# Nanobody substitutions against a Paracidobacterium nucleotide-binding protein

The target is a nucleotide-binding protein from Paracidobacterium acidisoli, possibly a single domain of it.

Target sequence: MSTETEKGLVIDANILIRAVFGRRVRRILETSDKAVFCCPEFCIEEARKRIPVIAERQSRDRHLSLLALDKVSLLITPVQEDFYQSLYADANARIASRDPDDWPIVATALFLNLAIWTEDLDFFGCGLPTWTTDRVEIYLRD

Starting nanobody, numbered sequentially along the chain: QVQLVESGGGLVQVGGSLRLSCVVSGSINGLLKMGWYRQAPGKRREMVADILFDGTTDYAGSVKGRFTISRDNAKKTSYLQMNNVKPEDTGVYYCRLIQNGEYWGQGTQVTVSS

Structure prediction before any mutation:
Amino acid sequence: MSTETEKGLVIDANILIRAVFGRRVRRILETSDKAVFCCPEFCIEEARKRIPVIAERQSRDRHLSLLALDKVSLLITPVQEDFYQSLYADANARIASRDPDDWPIVATALFLNLAIWTEDLDFFGCGLPTWTTDRVEIYLRD
Amino acid sequence: QVQLVESGGGLVQVGGSLRLSCVVSGSINGLLKMGWYRQAPGKRREMVADILFDGTTDYAGSVKGRFTISRDNAKKTSYLQMNNVKPEDTGVYYCRLIQNGEYWGQGTQVTVSS
């Protein structure tokens, strides 16, 4: 019997974008088949808006980059706003002084009672466990 | 602290139906994934069905089309509806919860008789 404990993490749009353009984040997502990676559905739309601009600046094919996002998104469980919207006040109180647009990530993490995987320092100190890519494999390995 | 209590097990005839329930009690926030595993004598415990917080399900091939997992988040309960049962479905059925670790129930016996 496998005894590996399944883990959950909430990710932000920047982690999605890193998975499209880099290998480390993508490898972690692809090889952590015992983990549940969630994000607000909004974050997938945000990544979709940003990726063509980033691809152009990096001299990468916009279409192929958006296809890569589609493939990465198959590894992610999108969380609709109606699951977490009632937590707006708590989430906003935790993050708004740093970045008020990040409340959906905090609210999703509160709803699911999960840690956040992000490179954004604004999440550190919000009262939820937070992991950077350098350290997230420690959490996932347990 | 956190307890998973299965119910609904028992004796059922081949081709019959049975509904298992698992209630999560205790101080726990978030019920990320709930599931059912089973173990026949002398065999390894195997996955039967999983259900994620949003209702997304996954089934072992041997039960797909015959068993249905569901959950009631307000009651902190998962259900396994077992239809058209076969002798190979006999075993102890364990409830499983994934939320910052894993939790197991004590198991409920299901015996399929001909």

All structures and substitution effects described here come from computation, not from experiment.

## CDR3 beside the target's N-terminal loop

The first mutant changes the binder's glycine 101 to glutamate, in CDR3, and is expected to be a weaker binder than the starting design. Gly101 only grazes the target's Thr5, and the glutamate finds no stable partner. New hydrogen bonds form elsewhere, but the binder's Asn29 and Gln99 lose their hold on the target's Asn113. An extra negative charge may be unwelcome near the target's Glu4 and Glu6, or the loop may need glycine's flexibility. The starting design remains the baseline, the design each mutant is built from and compared with.

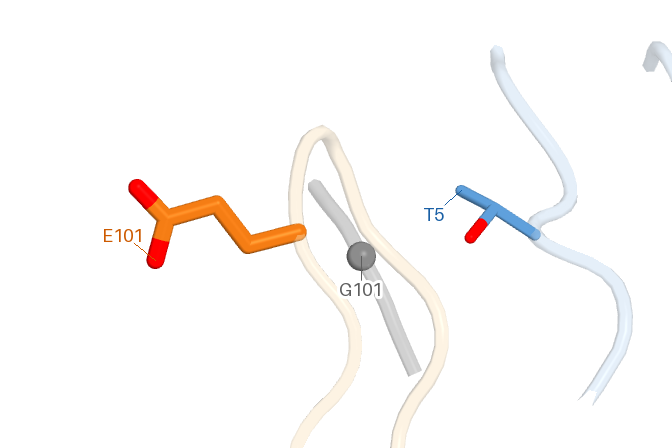
Glycine 101 to glutamate near the target's Thr5, with the old side chain in gray, the new one in orange and target residues in blue. These views use one predicted model apiece and draw its polar contacts as dashes; the text follows the consensus of the predictions, so the two can differ.

## CDR1 and CDR2 against the target's strands

Changing leucine 32 to phenylalanine in CDR1 is predicted to be severely damaging. Leu32 rests against the target's Val36 and Leu114, whereas the mutant cannot be placed on the target with confidence. Both side chains are hydrophobic, so the likely problem is shape: a rigid ring may not fit where a branched chain does. Leucine stays.

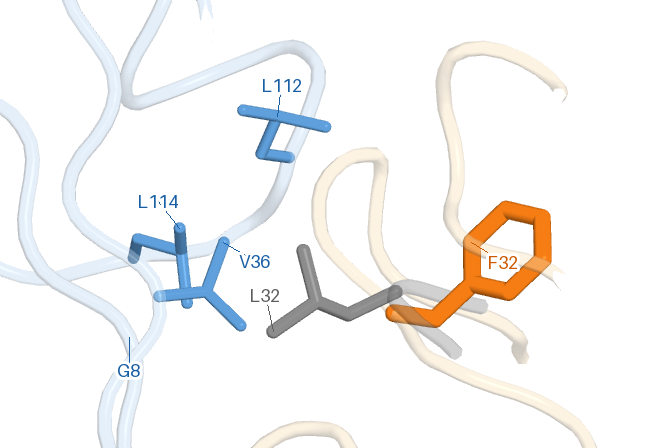
Leucine 32 to phenylalanine, overlaid on the earlier design's pose, with the target's Gly8, Val36, Leu112 and Leu114.

With phenylalanine 53 to tyrosine in CDR2, predicted affinity falls. Phe53 lies on a largely hydrophobic patch formed by the target's Cys38, Thr77, Val79, Phe111 and Leu112. Tyrosine reaches the target's Phe83 and hydrogen bonds to the backbone of Pro78, but leaves Cys38 and Leu112. The binder's Asn29 and Leu52 also lose contacts. Accommodating the hydroxyl seems to shift the packing at a cost the new bond does not repay, and the baseline is unchanged.

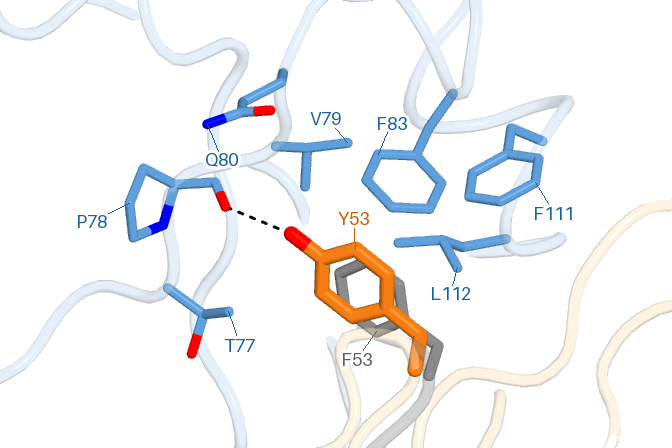
Phenylalanine 53 to tyrosine among the target's Thr77, Pro78, Val79, Phe83, Phe111 and Leu112.

Next door, leucine 52 to tyrosine underperforms badly in silico. Leu52 sits against the target's strand residues Val36 and Thr77, and with tyrosine no reliable binding arrangement emerges. This spot plausibly needs a nonpolar side chain of moderate size, so the substitution is dropped.

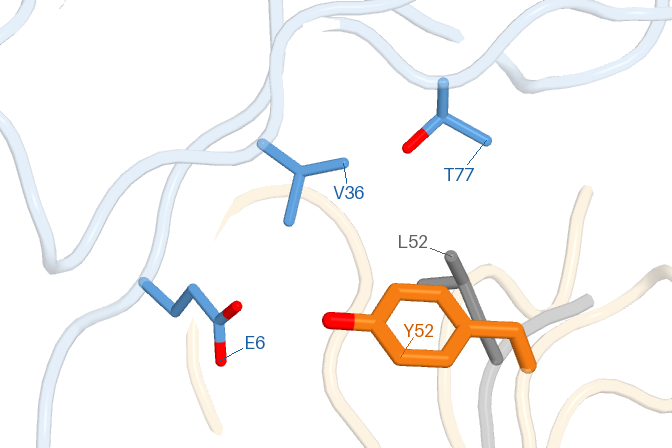
Leucine 52 to tyrosine, with the target's Glu6, Val36 and Thr77.

A double mutant, lysine 33 to histidine in CDR1 with leucine 52 to glutamate, is expected to be a much weaker binder. Its placement on the target is uncertain. Histidine is shorter than lysine and mostly neutral, making it a poor replacement in the salt bridge to the target's Glu6. Glutamate puts a charge where leucine met the target's Val36. Either could be responsible, and neither is kept.

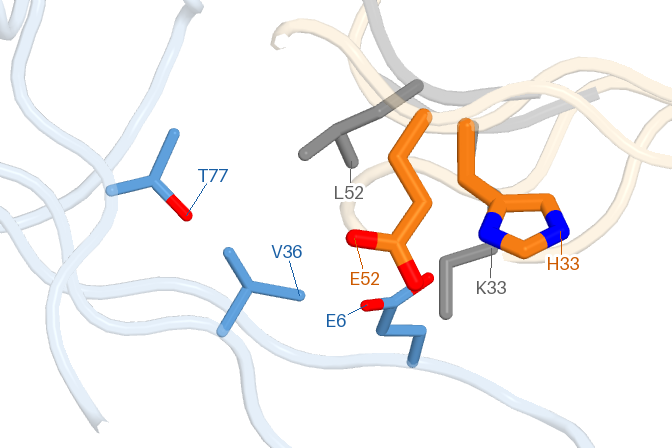
Lysine 33 to histidine and leucine 52 to glutamate, with the target's Glu6, Val36 and Thr77.

## The loops facing Glu6, Asn113 and Tyr139

Pairing isoleucine 98 to threonine with asparagine 100 to serine, both in CDR3, is predicted to be advantageous. Ile98 merely leans on the target's Glu6, while threonine hydrogen bonds to it and also touches Lys7. A hydroxyl plausibly suits these charged neighbours better than pure hydrocarbon does. Position 100 trades a hydrogen bond to the target's Asn113 backbone for contact with Tyr139.

CDR1 resettles too. The binder's Asn29 moves from the target's Asn113 to Leu110 and Phe111, and the binder's Gly30 forms a backbone hydrogen bond with Phe111. The gain cannot be assigned to either substitution alone, and both enter the new baseline.

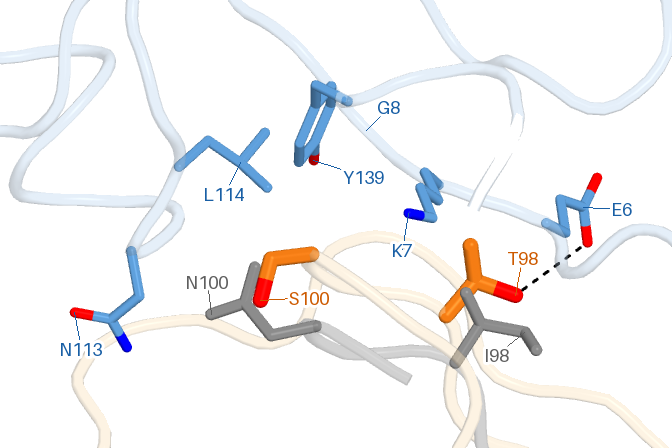
Isoleucine 98 to threonine and asparagine 100 to serine, with the target's Glu6, Lys7, Asn113 and Tyr139.

The CDR1 mutant combining isoleucine 28 to valine with lysine 33 to arginine underperforms in silico. The shorter valine gives up Ile28's contact with the target's Asn113, while arginine preserves the salt bridge to the target's Glu6 and adds packing against it. The lost contact or arginine's bulk could explain the decline, but the pair does not separate them. The baseline stands.

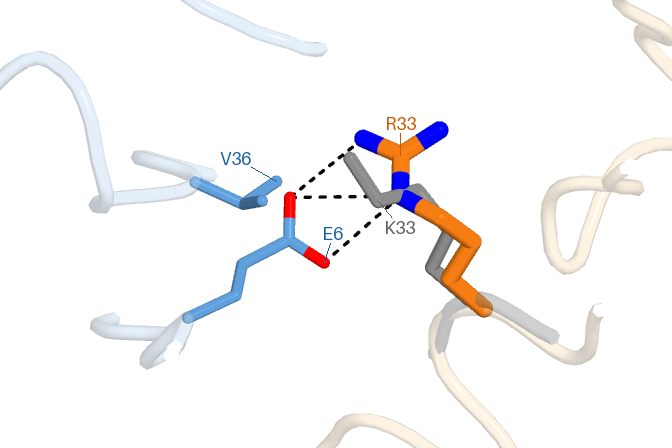
Lysine 33 to arginine beside the target's Glu6 and Val36.

Predicted affinity falls when serine 100 is changed to leucine. In place of serine's packing on the target's Tyr139, leucine touches Leu114 and Ala115, and its backbone hydrogen bonds to Tyr139. Meanwhile the binder's Leu32 slips from the target's Leu112 to Leu114. The added bulk may be nudging the nanobody out of position, and serine is retained.

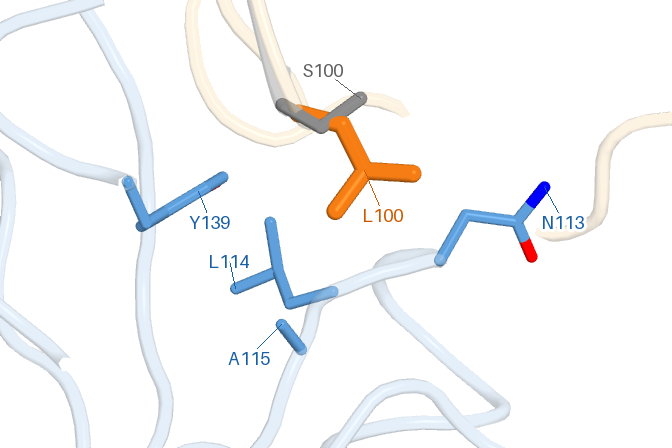
Serine 100 to leucine, with the target's Asn113, Leu114, Ala115 and Tyr139.

Serine 100 to phenylalanine is predicted to be strongly damaging. The ring spreads over the target's Asn113, Leu114, Ala115 and Pro129, again with a backbone hydrogen bond to Tyr139. These contacts alone do not explain the result. Still, the order of serine, then leucine, then phenylalanine suggests that this position prefers a small or polar residue, and that touching more of the target need not mean fitting it better. Serine stays.

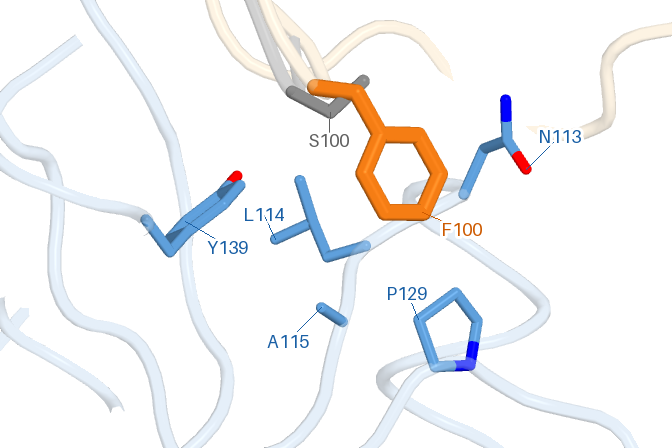
Serine 100 to phenylalanine, with the target's Asn113, Leu114, Ala115, Pro129 and Tyr139.

Arginine 96 to lysine, at the base of CDR3, outperforms the baseline in silico. Both residues form a salt bridge with the target's Glu6, and the only other difference is that the binder's Ser100 loses contact with the target's Tyr139. The contacts offer no clear explanation, though the slimmer lysine may fit more easily among the binder side chains gathered around Glu6. This mutant becomes the baseline.

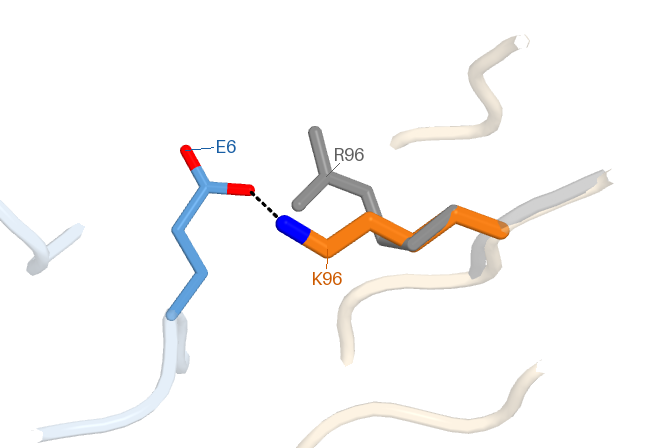
Arginine 96 to lysine beside the target's Glu6.

Changing glutamine 99 to aspartate in CDR3 gives what is expected to be a far weaker binder. The backbone hydrogen bond with the target's Gly8 survives. However, glutamine's bond to the target's Leu112 backbone is replaced by a hydrogen bond and packing with Asn113. Aspartate is shorter and, unlike glutamine's amide, cannot donate a hydrogen bond to a backbone carbonyl, which may be what this site requires. Glutamine is kept.

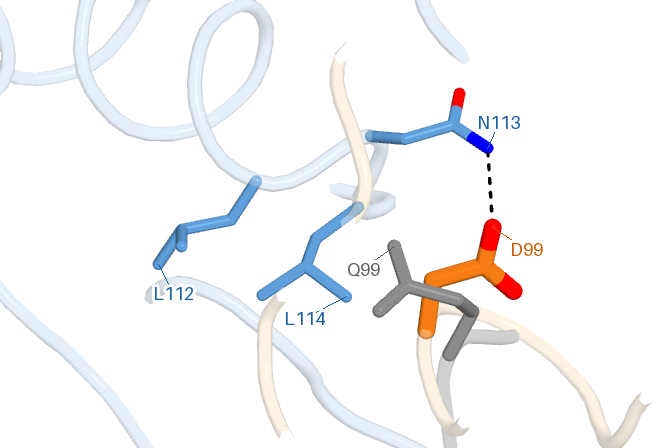
Glutamine 99 to aspartate, with the target's Leu112, Asn113 and Leu114.

Predicted affinity falls sharply with glutamate 102 to tyrosine, also in CDR3. Although Glu102 sits close to the like charge of the target's Glu6, it packs against Thr5 and Glu6 and hydrogen bonds to the Glu6 backbone. Tyrosine retains only the Thr5 contact, and the binder's Asn29 and Gly30 lose their hydrogen bonds to the target's Leu110 and Phe111. The glutamate's anchoring appears to outweigh any repulsion, so it stays.

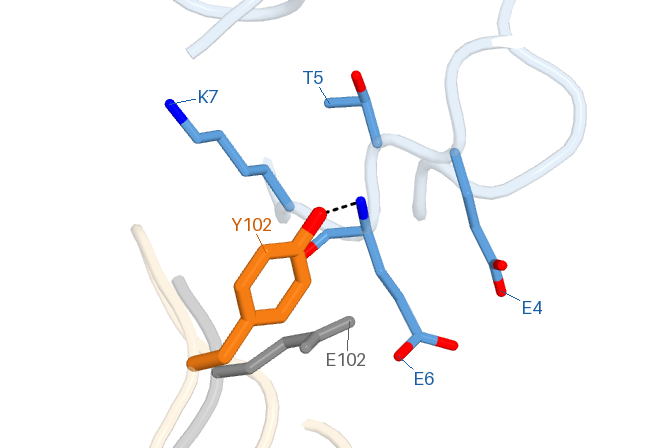
Glutamate 102 to tyrosine along the target's Glu4, Thr5, Glu6 and Lys7.

Glycine 101 to asparagine together with glutamate 102 to serine is predicted to be damaging. Asparagine, like glycine, only brushes the target's Glu6 and Lys7. Serine removes the like charge and keeps both the Thr5 contact and the hydrogen bond to the Glu6 backbone, but no longer packs on Glu6. That lost packing or the loss of glycine's flexibility could be the cause. Neither substitution is carried forward.

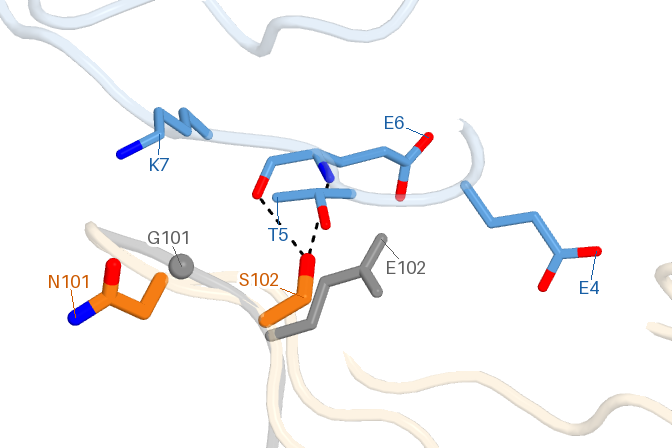
Glycine 101 to asparagine and glutamate 102 to serine along the target's Glu4, Thr5, Glu6 and Lys7.

## CDR2 and CDR1 around Phe83 and Phe111

With phenylalanine 53 to isoleucine, predicted affinity rises. In the baseline, Phe53 touches the target's Thr77, Val79, Phe83, Phe111 and Leu112, of which isoleucine keeps only Val79 and Phe83. The binder's Asn29 and Asp54 each give up a contact as well. In exchange, the binder's Leu32, Lys33 and Leu52 gain packing against the target's Cys38, Glu6 and Thr77, respectively. A compact hydrophobic side chain may let its neighbours settle closer, which also fits the poorer result with the larger tyrosine. Isoleucine joins the baseline.

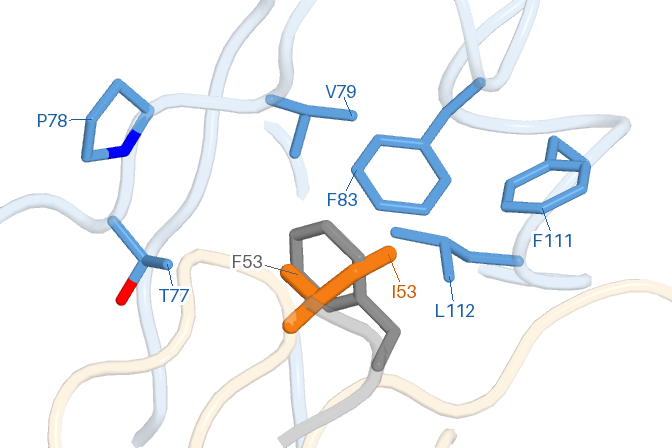
Phenylalanine 53 to isoleucine among the target's Thr77, Val79, Phe83, Phe111 and Leu112.

The mutant with glycine 30 to valine in CDR1 and threonine 98 to isoleucine underperforms by a wide margin in silico. Valine packs on the target's Phe83 and Phe111 but loses glycine's backbone hydrogen bond with Phe111. Isoleucine still touches the target's Glu6 and Lys7 but cannot make threonine's hydrogen bond. Giving up these polar contacts for hydrophobic bulk seems costly, although each substitution's share is unknown. Both are discarded.

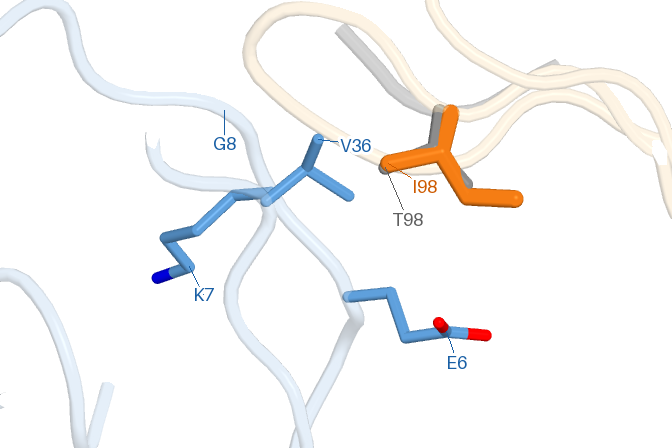
Threonine 98 to isoleucine, with the target's Glu6, Lys7, Gly8 and Val36.

Asparagine 29 to serine with leucine 32 to tyrosine, both in CDR1, is predicted to be highly damaging. In the baseline, Asn29 rests on the target's Phe111, and Leu32 nestles among the target's Val36, Cys38 and Leu112. The mutant yields no dependable complex. Phenylalanine alone at position 32 had the same effect, which makes the ring the likelier cause without clearing the serine. The baseline holds.

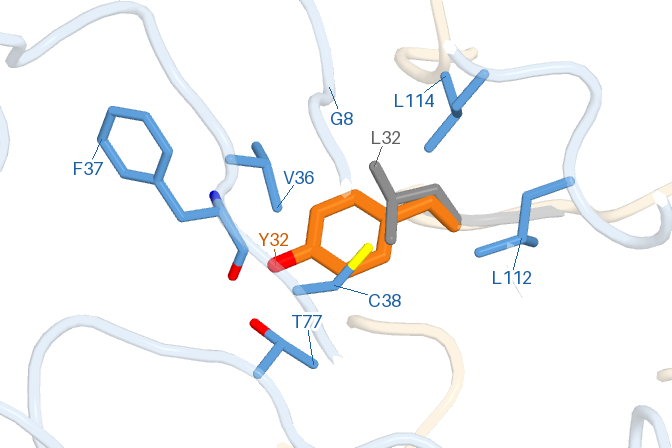
Leucine 32 to tyrosine, overlaid on the earlier design's pose, with the target's Val36, Cys38, Thr77, Leu112 and Leu114.

## What the target wants from a binder

The best design carries phenylalanine 53 to isoleucine, arginine 96 to lysine, isoleucine 98 to threonine and asparagine 100 to serine. It is expected to be a much stronger binder than the starting nanobody, and its interface is modelled with confidence.

Final sequence: QVQLVESGGGLVQVGGSLRLSCVVSGSINGLLKMGWYRQAPGKRREMVADILIDGTTDYAGSVKGRFTISRDNAKKTSYLQMNNVKPEDTGVYYCKLTQSGEYWGQGTQVTVSS

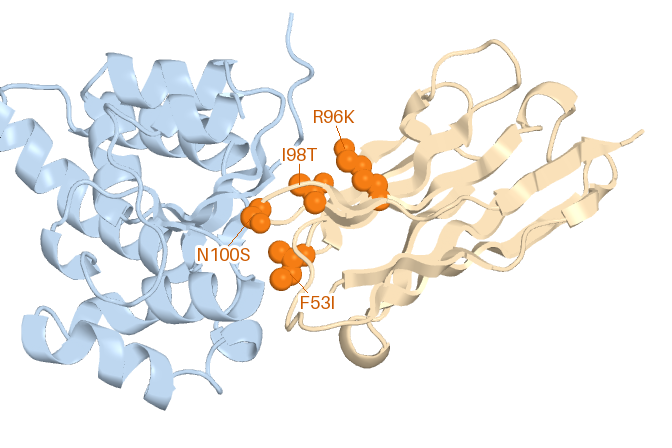
The whole final complex, with the target in pale blue, the binder in pale orange and side chains that differ from the start as orange spheres.

The predictions favor medium-sized aliphatic side chains on the target's hydrophobic surface. The binder's Leu32 covers Val36, Cys38 and Leu112, its Leu52 meets Thr77, and its Ile53 lies on Val79 and Phe83. Aromatic rings fare worse at all three binder positions.

Around the target's Glu6, they favor charged and polar partners: the binder's Lys33 and Lys96 for salt bridges, Thr98 for a hydrogen bond, and Glu102 to hold the backbone despite its charge. The target's backbone offers further anchors, with the binder's Gly30 bonding to Phe111 and its Gln99 to Gly8 and Leu112.

Binder positions 100 and 101 appear best left small, as serine and glycine. The predictions argue against bulk there, against acidic residues at 99 and 101, and against trading established backbone hydrogen bonds for extra hydrophobic contact.